A binder at this site had to cover exposed hydrophobic side chains while accommodating arginines, a cluster of carboxylates and a glycine-rich loop. The target was a 4'-phosphopantetheinyl transferase domain-containing protein from Holdemania, and the starting design was a 70-residue helical minibinder. All structures and binding effects described here were predicted, not measured.

Target: MTEGFPGLWRFSADLSGSNSAQRLNQALAWLTEQQLLPFVPVQKSVNIHGKPFFADLPALHFSLSHCQSEWVCLIASAPVGIDIEQIRGCRQEAIARRFFHPLEQAWLMQHPQAFFQIWTAKESVVKWSGTGIGEDFSRFSVVDETGRLSETPDYRLIPFATKKGTPGTMCLSASLMDAIHDHELD

Starting design: SEEEKEKKFEKIKKKFKEKLKEGFDEETEEELFKLVDEAIKNFGGNWKYDEKIEEMIKLLMDYLQNKELQ

Each variant was built on, and compared with, the best design so far, called the working design.

## Positions 34 and 37

The variant p.Lys34Arg/p.Asp37Asn performed on a par with the starting design in silico. Binder Asp37 gave up its salt bridge to target Arg98, and Arg34 found no steady partner, suggesting that this bridge was dispensable. Neither replacement was kept.

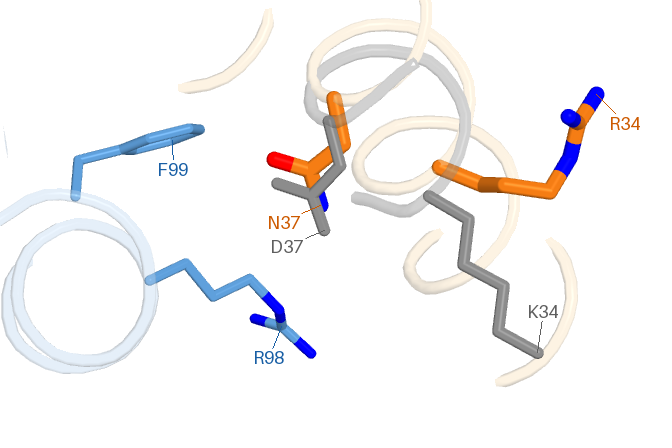
The p.Lys34Arg/p.Asp37Asn replacements (old side chains gray, new orange) with target Arg98 and Phe99 (blue). Throughout, dashed lines are the polar contacts of just the one model drawn; the text counts only contacts that most of the models share.

## Position 30

With p.Glu30Trp, the binder underperformed in silico. Its glutamate had paired with target Arg98, whereas the bulky indole only grazed that residue, apparently offering little in return.

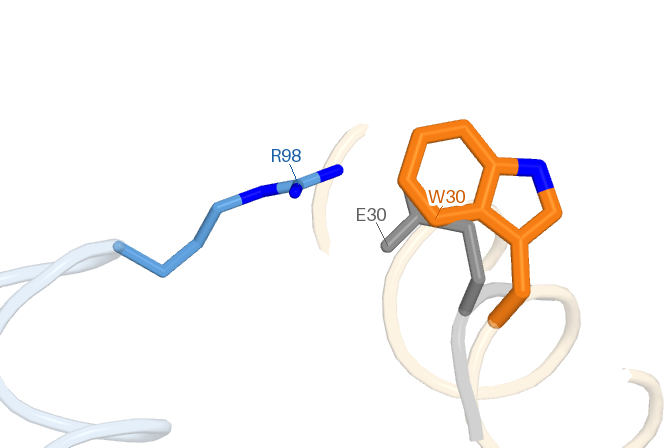
The p.Glu30Trp replacement with target Arg98.

## Position 45

The loop replacement p.Gly45Asp underperformed in silico. The backbone hydrogen bond to target Ile133 survived, but the new carboxylate lay near target Asp136. Repulsion, or the loss of glycine's flexibility, could explain the cost.

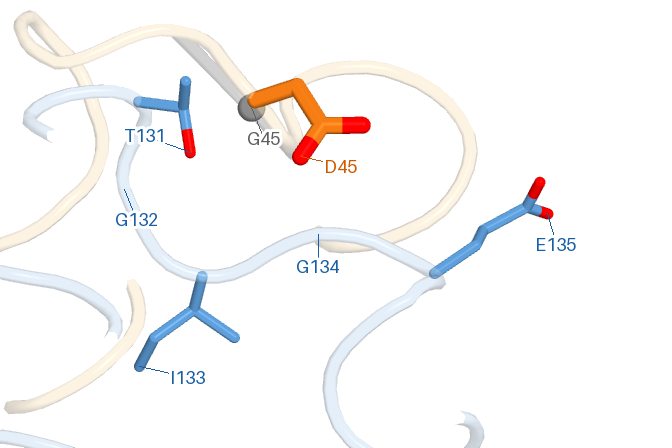
The p.Gly45Asp replacement beside target residues Thr131 to Glu135.

## Position 58

The p.Lys58Gln variant matched the working design in silico and was not retained. A hydrogen bond replaced the salt bridge to target Glu85, so a positive charge seemed unnecessary here.

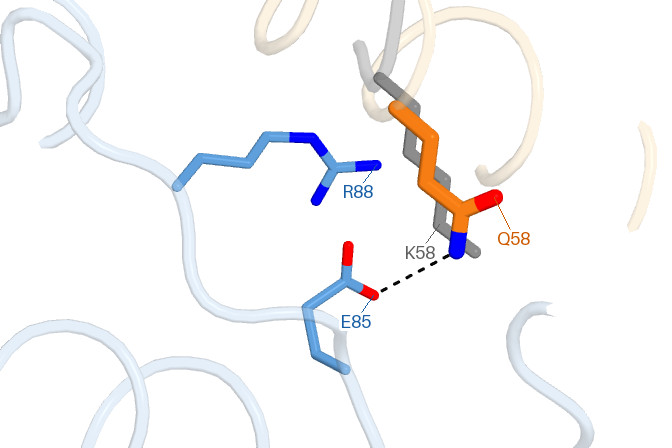
The p.Lys58Gln replacement with target Glu85 and Arg88.

## Position 29

Computed performance held level with p.Glu29Ala. The binder's second helix lost its salt bridge to target Arg91, which presumably had contributed little. The working design kept Glu29.

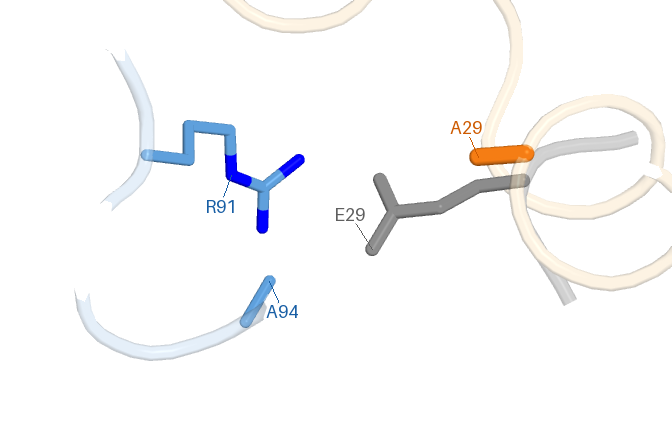
The p.Glu29Ala replacement with target Arg91 and Ala94.

## Positions 37 and 53

Together, p.Asp37Ser/p.Ile53Ala underperformed in silico. Ser37 lost the bridge to target Arg98, and Ala53 no longer packed against target Ile133. Since Asn37 had been tolerated, the lost hydrophobic contact was the likelier cause, although neither replacement was tested alone.

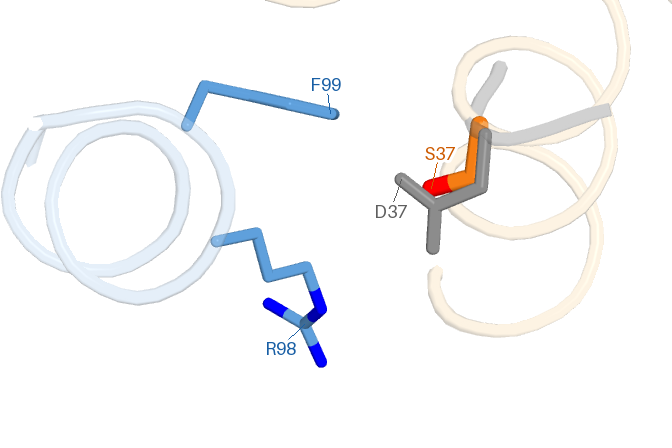
The p.Asp37Ser replacement with target Arg98 and Phe99.

## Position 62

The p.Asp62Asn variant underperformed in silico by a wide margin. Aspartate had only brushed target Arg88, while asparagine hydrogen-bonded to it. The contacts did not explain so large a loss, though removing a negative charge near arginine may have contributed.

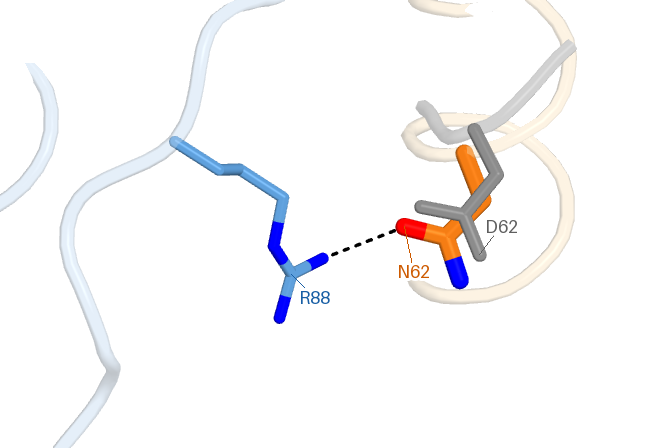
The p.Asp62Asn replacement with target Arg88.

## Position 54

The p.Glu54Lys variant outperformed the working design in silico and took its place. On the binder's third helix, Glu54 had faced three target carboxylates: Asp83, Glu85 and Glu123. Lysine formed a salt bridge with Asp83 and packed against target Trp119 and Glu123. Turning repulsion into attraction probably outweighed the proximity of target Lys127.

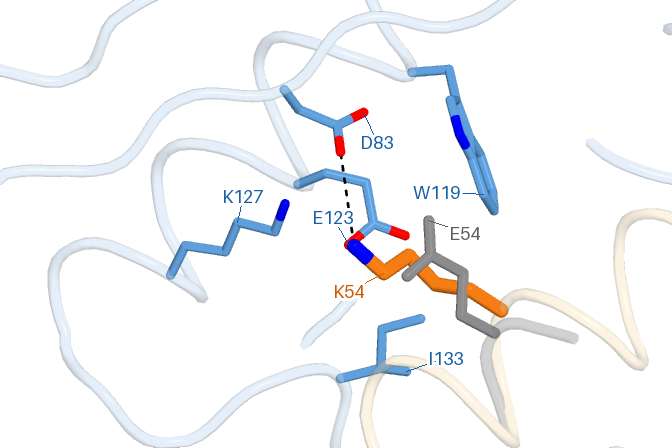
The p.Glu54Lys replacement with target Asp83, Trp119, Glu123, Lys127 and Ile133.

## Positions 33 and 57

In silico, p.Phe33Gln/p.Ile57Val underperformed severely. Binder Phe33 had lain across target Ala94, Ile95, Arg98 and Phe99, and glutamine held none of these contacts. Val57 still reached target Trp119 and added Phe99. The uncovered hydrophobic patch was the more plausible cause, though the pair was not separated.

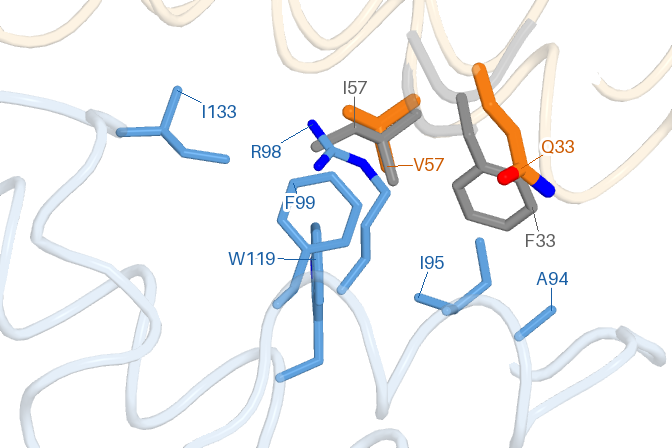
The p.Phe33Gln/p.Ile57Val replacements with target Ala94, Ile95, Arg98, Phe99, Trp119 and Ile133.

## Position 61

Introducing p.Met61Leu made the binder underperform in silico. Methionine had reached target Arg88, Cys90, Ile95, Phe115, Phe116 and Trp119; leucine kept only Arg88 and Phe116, adding Gln92. A long, flexible side chain apparently fitted this pocket better than a branched one.

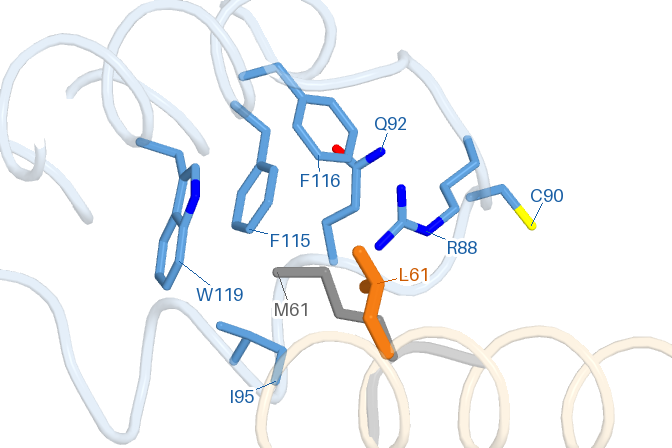
The p.Met61Leu replacement with target Arg88, Cys90, Gln92, Ile95, Phe115, Phe116 and Trp119.

## Position 60

The p.Leu60Glu variant underperformed in silico. Leucine had packed against target Ile95, while glutamate made no lasting contact, probably because a carboxylate suited that nonpolar surface poorly.

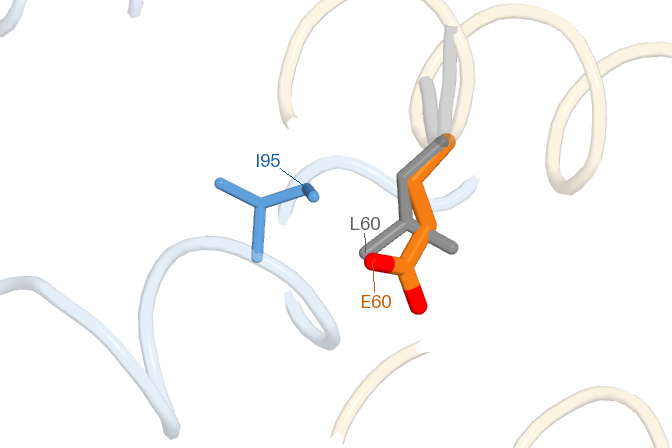
The p.Leu60Glu replacement with target Ile95.

## Positions 44 and 53

The pair p.Gly44Ala/p.Ile53Thr underperformed markedly in silico. Ala44 settled against target Gly134, and Thr53 still touched target Ile133, but binder Gly45 and Asn46 lost their backbone hydrogen bonds to target Ile133 and Thr131. The added methyl may have displaced the loop, though the more polar Thr53 could also have contributed.

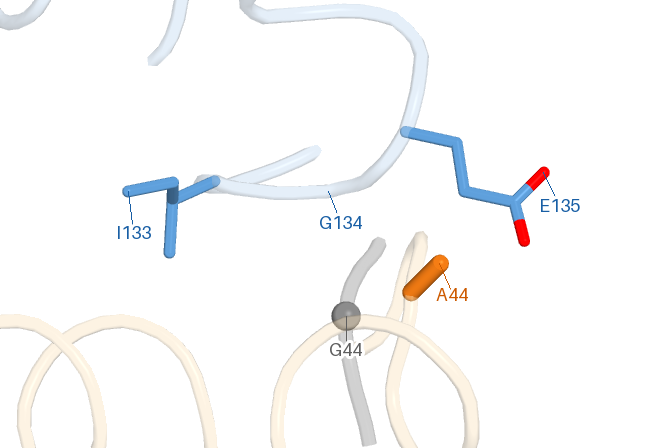
The p.Gly44Ala replacement with target Ile133, Gly134 and Glu135.

## Positions 50 and 58

Combining p.Asp50His/p.Lys58Leu gave a variant that outperformed the working design in silico, and both replacements were carried forward. Binder Asp50 had sat close to the like-charged target Glu123. Histidine hydrogen-bonded to it instead, kept the bond to the target Ile133 backbone and added packing there. Leu58 gave up the salt bridge to target Glu85 but still packed against it and reached Trp119. Relieved repulsion and added nonpolar contact could each have helped.

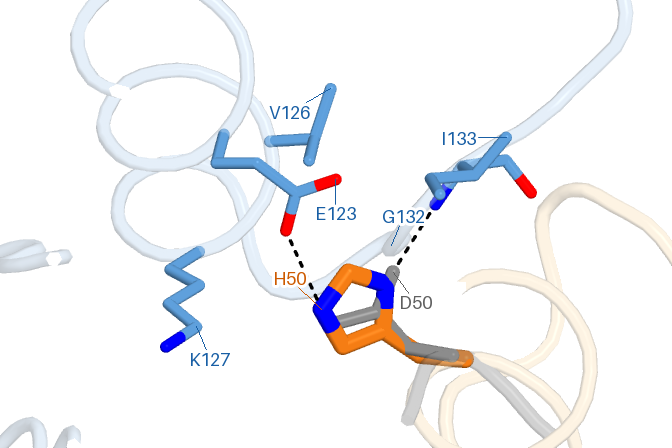
The p.Asp50His replacement with target Glu123, Val126, Lys127, Gly132 and Ile133.

## Position 30

The p.Glu30Gln variant ran level with the working design in silico and was set aside. It lost the salt bridge to target Arg98, so the earlier cost of tryptophan probably reflected its bulk or hydrophobicity more than the missing charge.

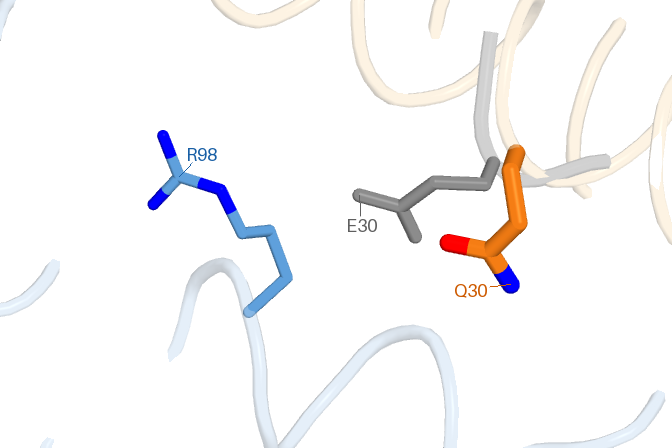
The p.Glu30Gln replacement with target Arg98.

## Positions 33 and 36

With p.Phe33Gly/p.Val36Tyr, the design underperformed heavily in silico. Gly33 surrendered the packing on target Ala94, Ile95, Arg98 and Phe99. Tyr36 touched Phe99 as valine had, while binder Ile40 lost that contact. Vacating the patch was a likely cause, but glycine's weak helix propensity or tyrosine's bulk could also have mattered.

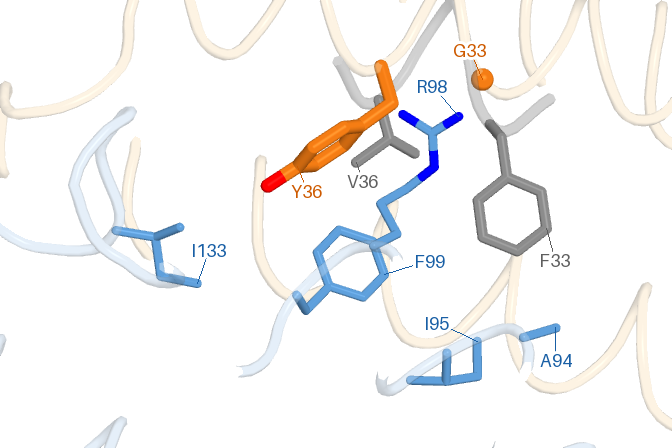
The p.Phe33Gly/p.Val36Tyr replacements with target Ala94, Ile95, Arg98, Phe99 and Ile133.

## Positions 34 and 47

Little changed in silico with p.Lys34Leu/p.Trp47Tyr, which was not adopted. Like tryptophan, Tyr47 packed against target Gly50, Lys51, Pro52, Lys127 and Gly130 and made a backbone hydrogen bond to target His49. Either aromatic ring seemed adequate, and binder position 34 remained peripheral.

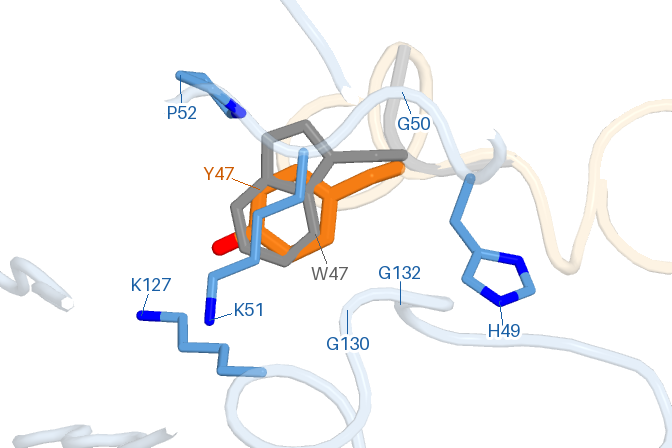
The p.Trp47Tyr replacement with target His49, Gly50, Lys51, Pro52, Lys127, Gly130 and Gly132.

## Positions 33 and 37

The p.Phe33Leu/p.Asp37Ser variant roughly tied with the working design in silico and was not kept. Leu33 lost target Ala94 and Ile95 but still covered Arg98 and Phe99, while Ser37 hydrogen-bonded to Arg98. A sizeable aliphatic side chain apparently sufficed at position 33.

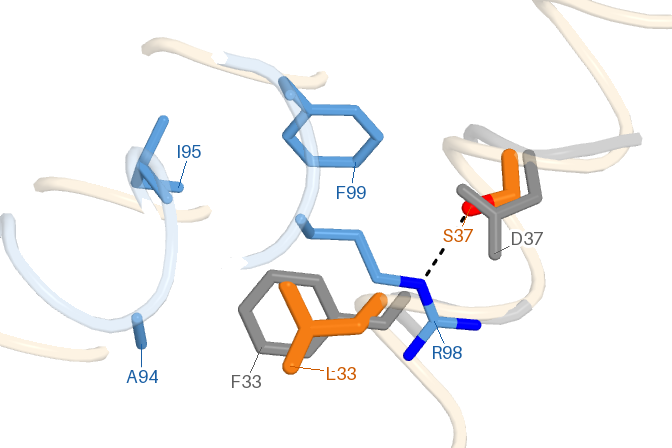
The p.Phe33Leu/p.Asp37Ser replacements with target Ala94, Ile95, Arg98 and Phe99.

## What the predictions favored

The best design carried p.Asp50His/p.Glu54Lys/p.Lys58Leu and far outperformed the starting design in silico, with a confidently predicted interface.

Final design: SEEEKEKKFEKIKKKFKEKLKEGFDEETEEELFKLVDEAIKNFGGNWKYHEKIKEMILLLMDYLQNKELQ

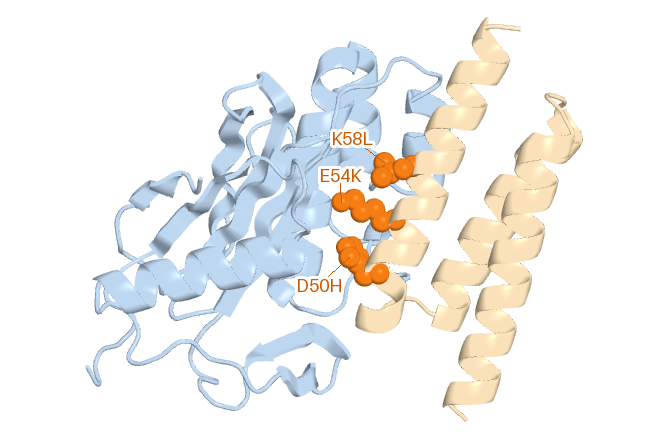
The final complex, with the target pale blue, the binder pale orange and side chains differing from the start as orange spheres.

The predictions favored complementing the target's acidic cluster with lysine at binder position 54 and, as a pair, His50 and Leu58. They also favored covering target Ile95, Phe99, Trp119 and Ile133 with hydrophobic side chains: phenylalanine or leucine at binder position 33, methionine at 61, leucine at 60 and probably isoleucine at 53. Tryptophan or tyrosine served at 47.

The binder's salt bridges from positions 29, 30 and 37 appeared individually expendable, but Asp62, paired with target Arg88 in the final model, was best left alone. So, apparently, were binder Gly44 and Gly45, in the loop that hydrogen-bonded to the target backbone. The changes to avoid, as modelled, were placing carboxylates near the target's own, adding tryptophan at binder position 30, and putting small or polar side chains over the hydrophobic patches.